# Reshaping a nanobody against a YlxR domain protein

The surface our nanobody covers is a patchwork of helices, strands and loops, where hydrophobic side chains lie among many glutamates. It belongs to a YlxR domain-containing protein from Bacillota. Every structure and outcome here is a computed prediction, with no binding experiment behind it.

Target sequence: MKKKTPPMRICVGCGELCNKKEMLRIVASPEGTIAIDRTGKAAGRGAYIEPKAECFETAYKAKRLERSLKRAVSADIYENLKAELGLNEAE

Starting nanobody: QVQLQESGGGLVQAGGSLRLSCAASGSSVKKSMATWYRQAPGKQREWVATMLFKDFIFYASSVEGRFTLSRDNAKNTVYLQMNSLKPEDTAVYYCNLFRRFRNYWGQGTQVTVSS

Backbone model:
Amino acid sequence: MKKKTPPMRICVGCGELCNKKEMLRIVASPEGTIAIDRTGKAAGRGAYIEPKAECFETAYKAKRLERSLKRAVSADIYENLKAELGLNEAE
Amino acid sequence: QVQLQESGGGLVQAGGSLRLSCAASGSSVKKSMATWYRQAPGKQREWVATMLFKDFIFYASSVEGRFTLSRDNAKNTVYLQMNSLKPEDTAVYYCNLFRRFRNYWGQGTQVTVSS
């Protein structure tokens, strides 16, 4: 019995092909909501990022999330994502 | 000044368990992305597990189901519980905290799993 290859997706941070189960999925819903998809099954266009500092840093600075989702990501949405990802500025 | 100190490494037989600790000072574990990496001699550093916030944790496929990442905010400490250890888990384990686009690293703790 042949063993199946795990599902792979490109990490928007580093551009490498990675195991989908090891990555964070951010989804743009058909209604236009952008949120972290904890299930991996939320409807909409998804972007995947490895949970590594360098990948978040690159994706954020180069606006790769907006490109991958094909949807503008407002400053408010970025701030909410930063808070959920632990990237908050000092108080 | 941020300092991280890993502890809990050692020599253990295959099938055994170890709990690694990463005690932080000068930066908040609660407000950081906490990551464990490992590096075996002659190999590239390998990602092991990441905690983004309290209940959002990712594991490398090679350790999922055997390792558990957790933290104690009152002690400002991150833990990696390692069960069912294999010789392939032998490495120096490093703790990383990432906050405000700054990386903080510990010195590493050696884990050796004998057959």

Numbering runs sequentially along each chain, without an antibody scheme. At the start, the binder's CDR2 loop lies across target L24, I36, R38 and P51, while CDR3 meets target A53, E57, Y60 and the tail. Each design makes substitutions in the baseline, our best binder so far.

## L52->E/R100->K/F101->L/N103->K

This design is predicted to bind far worse, and the model cannot place it reliably. In CDR2, L52 rests on target L24 and L85, a greasy spot that probably suits glutamate poorly. The other substitutions fall in CDR3, where F101 covers target E57 and Y60, so the cause stays open.

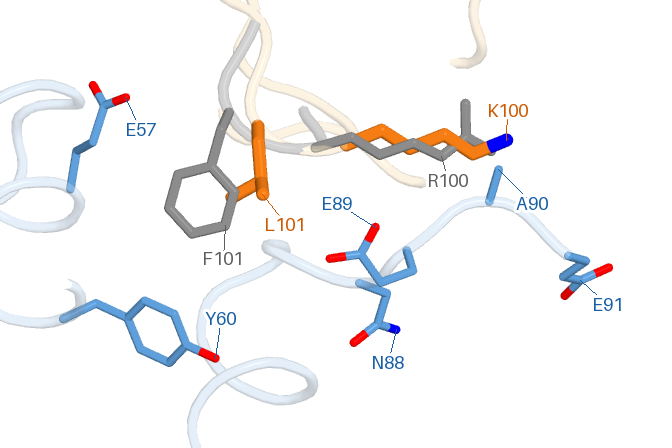
F101->L and R100->K laid onto the baseline pose near target E57, Y60 and E89, with old side chains gray, new ones orange and target residues blue. Dashes in these pictures mark polar contacts in a single prediction; the description keeps to bonds found in a majority of the models.

## K31->Y/F98->I

We expect a much weaker binder from this pair, and no dependable pose emerges. Tyrosine cannot keep the salt bridge from CDR1's K31 to target E91. Isoleucine removes the CDR3 ring lying against target A53 and L87. Either loss could matter.

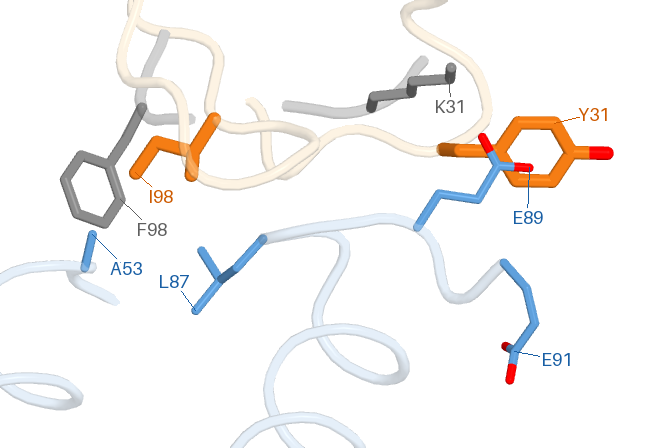
F98->I and K31->Y with target A53, L87 and E91.

## F53->W/F58->N

By the model, this design is far less likely to bind, and its position is uncertain. In CDR2, tryptophan adds bulk where F53 meets target E84. Asparagine puts a small polar group where F58 covers target M23, L24 and P51, plausibly a poor match for those nonpolar residues.

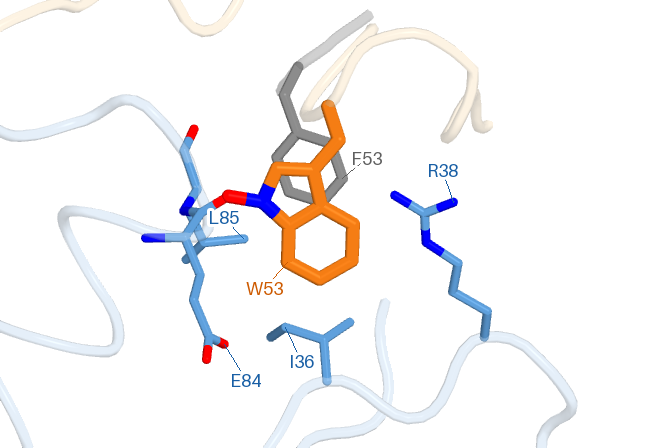
F53->W with target R38, E84 and L85.

## F53->R/R100->M

Predicted binding stays about the same. Binder R53 trades contact with target E84 for hydrogen bonds to the backbone of A83 and E91, and touches G86. Binder M100 keeps target E89 and adds N88. Both positions seem to have some latitude, but we keep the starting baseline.

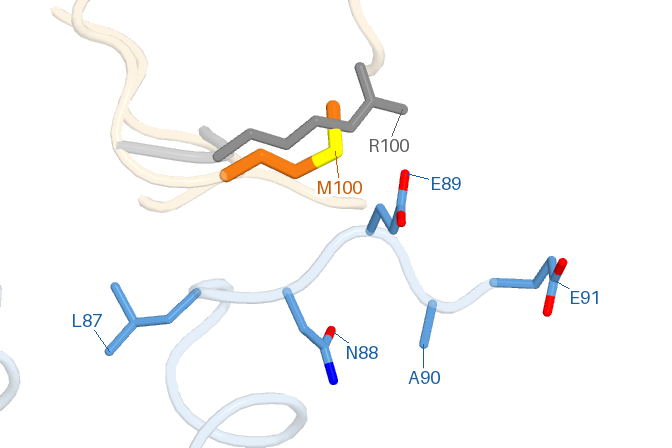
R100->M with target N88, E89 and E91.

## F56->L/F58->D/F98->D/R100->Y

Here the prediction is much worse binding, with no trustworthy complex. Binder F56 loses the ring that covers target L24, I36 and R38. Aspartates replace binder F58 and F98, and burying their charges against nonpolar patches would probably be costly.

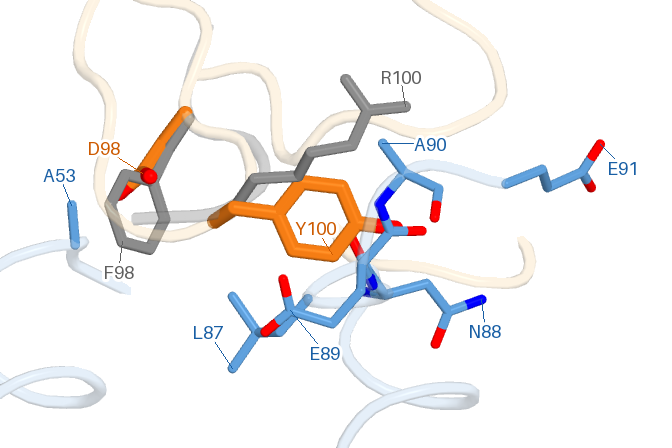
R100->Y and F98->D laid onto the baseline pose near target A53, L87 and E89.

## K31->Y/F58->S/Y59->F/F101->Y

This combination is expected to be a far weaker binder, and the model settles on no clear arrangement. Serine likely leaves the target's M23, L24 and P51 patch poorly covered. Binder K31 also loses its charge, while the substitutions at 59 and 101 only remove or add a hydroxyl.

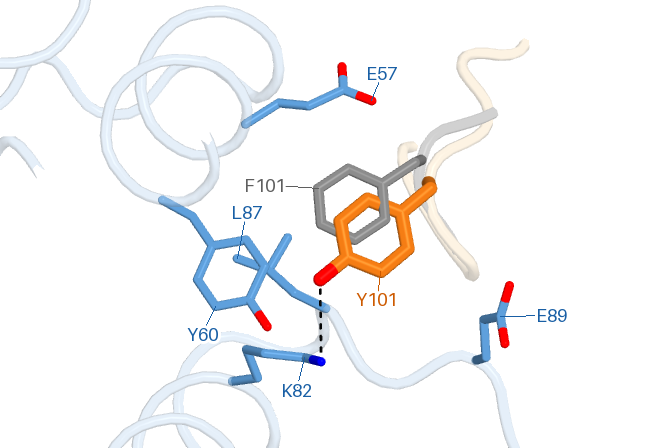
F101->Y with target E57, Y60 and E89.

## F53->S/F98->L

The model makes binding much less likely and offers no convincing pose. Binder position 53 has already accepted arginine, so suspicion leans toward the ring lost beside target A53 and L87. Serine is untested alone, however.

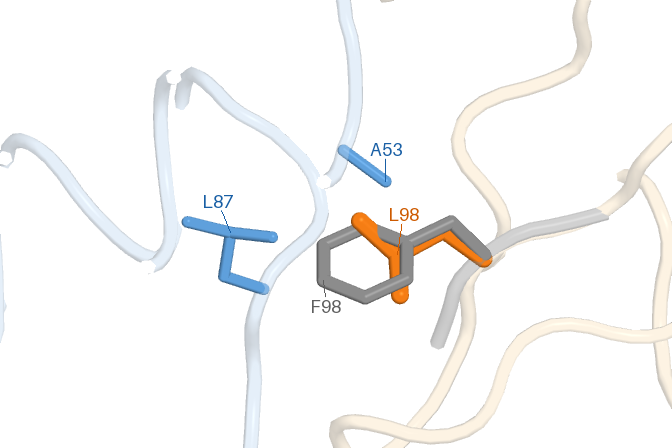
F98->L laid onto the baseline pose beside target A53 and L87.

## F56->M/F58->M

This CDR2 pair is predicted to bind better, and becomes our baseline. Binder M56 keeps target L24 and R38 but lets go of I36. Binder M58 retains target M23, L24 and P51 and adds E22. Methionine stays hydrophobic while bending more freely than a ring, which may improve the fit. Elsewhere, framework R45 gains a salt bridge to target E54.

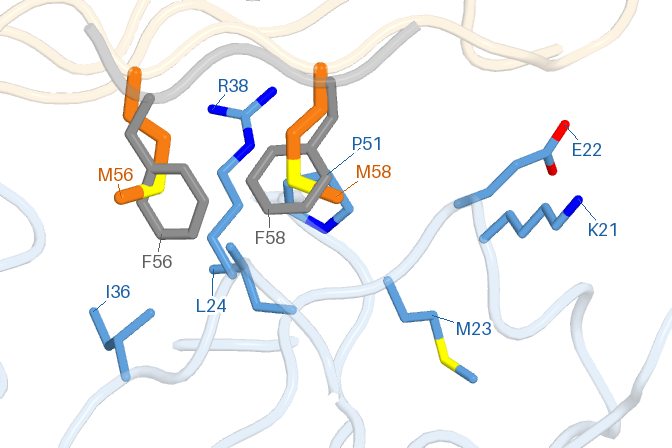
F58->M and F56->M with target E22, M23, L24, R38 and P51.

## K31->H/M33->F/R100->Q/F101->T

Against the new baseline, this design is predicted to bind far worse and cannot be positioned with confidence. Binder K31 has no steady contact left to lose. In CDR1, phenylalanine may crowd the spot where M33 meets target K52, A53 and F56. CDR3 also gives up a positive charge near target E89 and E91 and a ring against Y60.

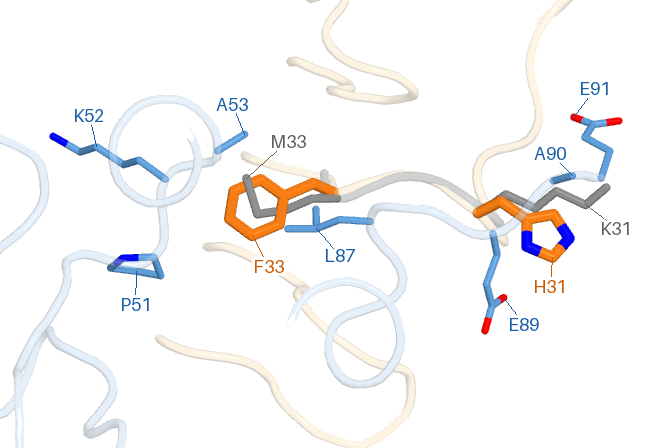
M33->F and K31->H with target K52, A53 and E91.

## F98->L/F101->I

A much weaker binder is expected, again without a reliable pose. CDR3 loses the rings lying on target A53 and L87 and on E57, Y60 and E89. Both replacements are hydrophobic, which suggests that shape matters as well.

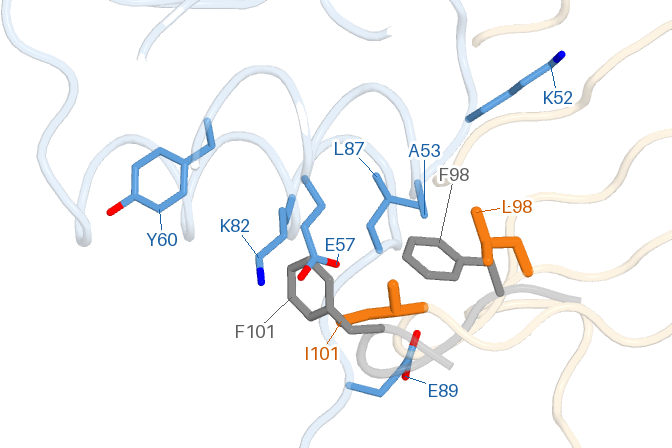
F98->L and F101->I with target A53, E57, Y60 and L87.

## K31->Q/T35->M/T50->Y/R100->L

Binding becomes far less likely, by the model, and the placement is unresolved. In CDR2, T50 sits against target P51 and hydrogen-bonds to its backbone, while CDR1's T35 grazes the same proline. Larger side chains at both may simply not fit, though the other substitutions could contribute.

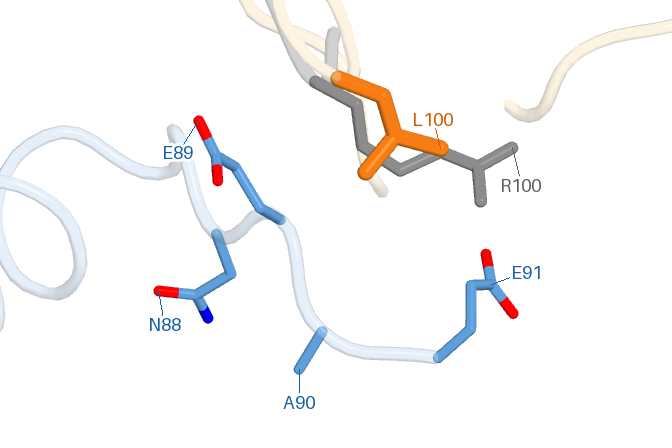
R100->L laid onto the baseline pose near target E89 and E91.

## F53->Y/N96->I/F98->L/R99->K

The model predicts much worse binding and finds no credible complex. Binder F53 touches target G86, while N96 and R99 in CDR3 only brush the target. Every design so far that removes the ring at binder 98 fares badly, although none removes it alone.

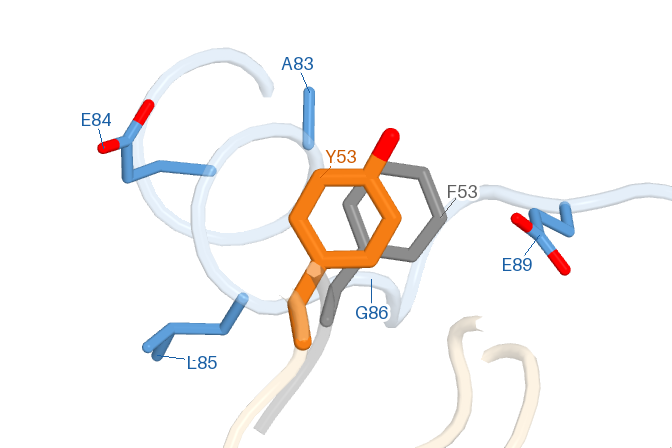
F53->Y with target E84, L85 and G86.

## M33->V/F101->L

We expect a stronger binder here, and both substitutions join the baseline. Binder V33 leaves target K52 and A53, keeps F56 and picks up L85. Binder L101 leaves target E57, keeps Y60 and E89, and adds L87 and a backbone-to-backbone hydrogen bond with G86. Smaller side chains may let the target's tail settle closer. F101->L also appears in our first design, so its companions seem to matter.

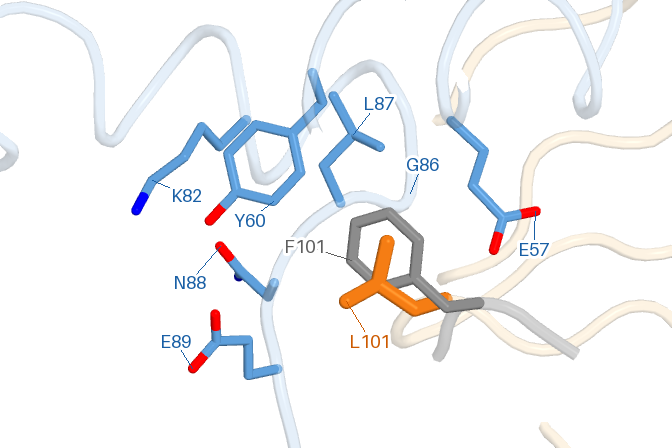
F101->L with target Y60, G86, L87 and E89.

## F53->P/K54->R/D55->G/F98->Y

This design is more likely to bind, by the model, and takes over as the baseline. Binder Y98 keeps target A53, G86 and L87, adds L85 and E57, and hydrogen-bonds to E57, as its new hydroxyl allows. In CDR2, P53 stays on target E84 but leaves A83, and R54 gains a backbone hydrogen bond to E84. Binder G55, like the aspartate before it, has no lasting contact. Proline and glycine may reshape the turn, but we cannot divide the credit.

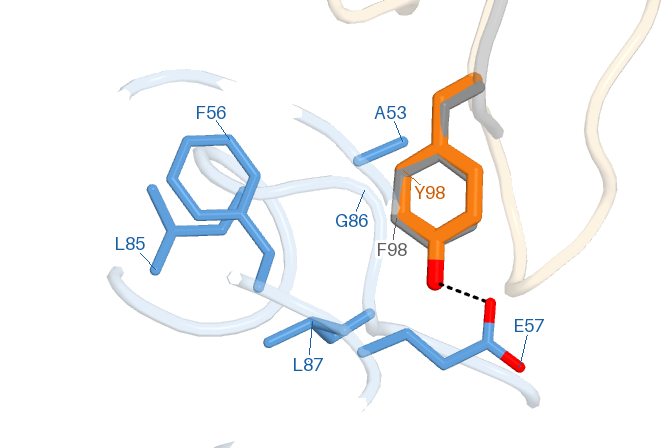
F98->Y with target A53, E57, L85, G86 and L87.

## V33->T/M56->I

Despite its modest chemistry, this pair is predicted to bind far worse. Binder I56 touches target I36 and R38, just as methionine does. Binder T33, however, only grazes target F56 and L85, and Y98 loosens against target E57 and L85. A polar hydroxyl in valine's nonpolar niche is the likelier explanation.

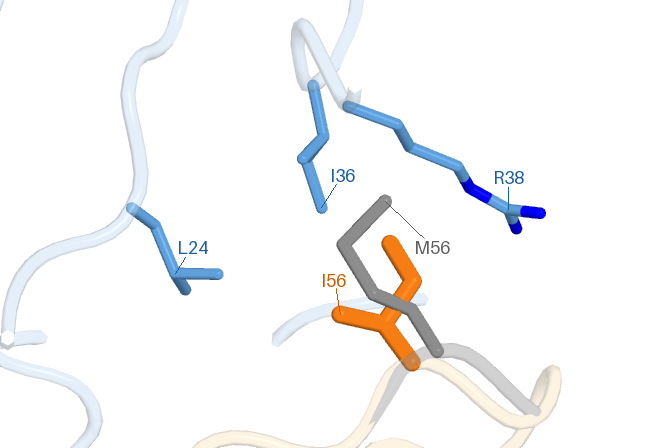
M56->I with target L24, I36 and R38.

## V33->M/P53->T/R54->K/Y59->E

The expected result is a much weaker binder. Binder M33 returns to target K52 and A53, leaving L85. Binder T53 hydrogen-bonds to the backbone of target A83 and E84, but K54 lacks arginine's backbone bond to E84, and E59 makes no steady contact. Binder Y98 also loses its hydrogen bond to target E57, so the new bonds apparently do not offset the losses.

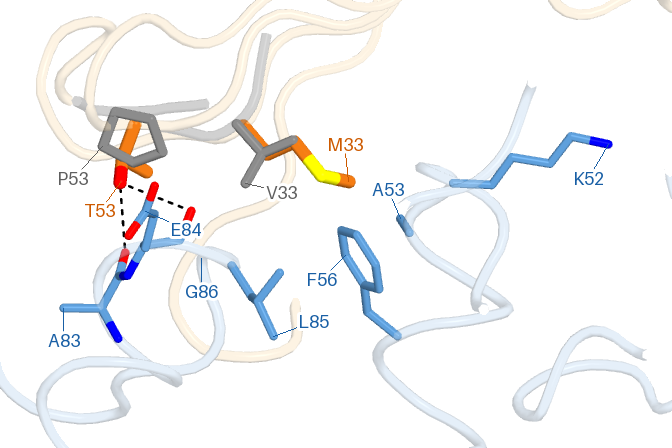
V33->M and P53->T with target K52, A53, F56, A83 and E84.

## L52->D/L101->V

By the model, this pair is much less likely to bind, with no secure placement. Binder L52 now lies against target I36, F56 and E84, where aspartate would face both nonpolar groups and a like charge. Valine may also be too short to span target Y60 and L87.

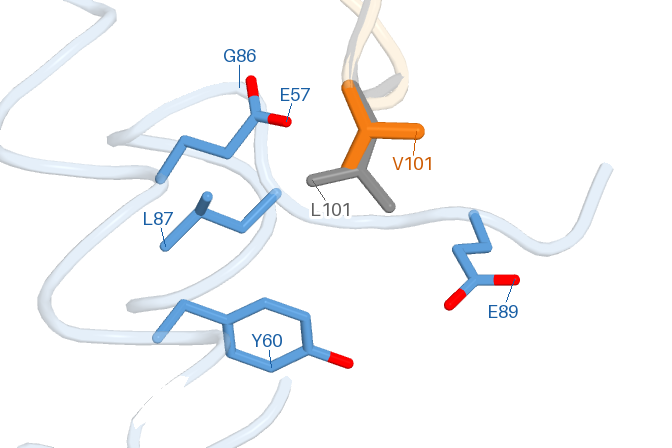
L101->V laid onto the baseline pose near target Y60, L87 and E89.

## T35->V/R99->T/R100->L/L101->F

Predicted binding is far worse, and the pose shifts. Binder R99 and R100 both form salt bridges with target E91, which neither replacement can do. Binder L100 touches target L87 instead, while V35, T99 and F101 find no steady partner. Binder V33 also leaves target F56 and L85. Losing the arginines plausibly helps release the tail.

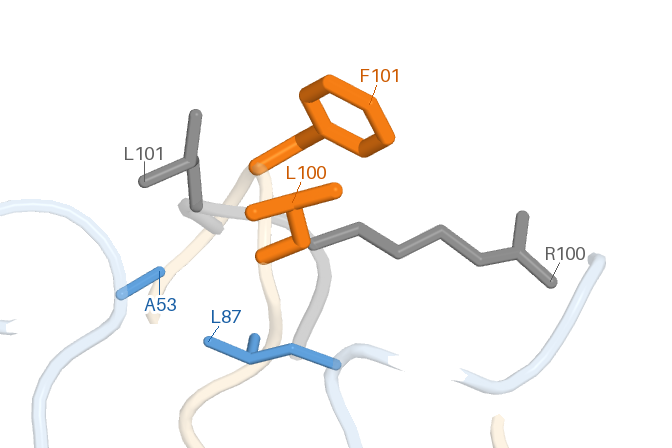
R100->L and L101->F near target A53 and L87, with the old binder laid onto the new pose.

## What this target wants

The best design combines M33->V/F53->P/K54->R/D55->G/F56->M/F58->M/F98->Y/F101->L. It is predicted to bind far better than the start, with a confidently modelled interface.

Final nanobody: QVQLQESGGGLVQAGGSLRLSCAASGSSVKKSVATWYRQAPGKQREWVATMLPRGMIMYASSVEGRFTLSRDNAKNTVYLQMNSLKPEDTAVYYCNLYRRLRNYWGQGTQVTVSS

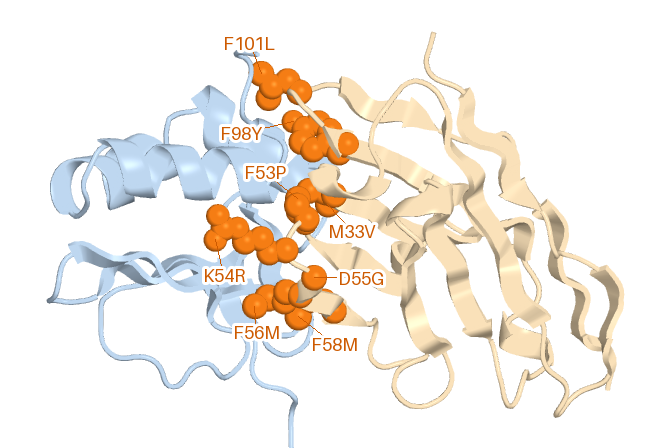
The whole final complex, with the target pale blue, the binder pale orange and side chains that differ from the start as orange spheres.

Since substitutions always arrive in groups, these preferences are inferences. The predictions favor hydrophobic side chains of the right shape: binder V33 against target F56 and L85, binder L52 against I36 and F56, and flexible methionines at binder 56 and 58 over the target's I36, R38 and P51 region. Binder W47, T50 and S61, unchanged from the start, hold the target around E22 and P51.

In CDR3, they favor a ring at 98, especially a tyrosine that can bond to target E57, and leucine at 101 against target Y60 and L87. Arginines at binder 99 and 100 complement target E91, although an earlier design tolerates methionine at 100. Binder 53 accepts varied chemistry, with proline beside R54 at target E84 in the best design.

The predictions weigh against acids at binder 52, small polar or acidic residues at 58, a polar or aromatic residue at 33, extra bulk at 50, and losing the ring at 98.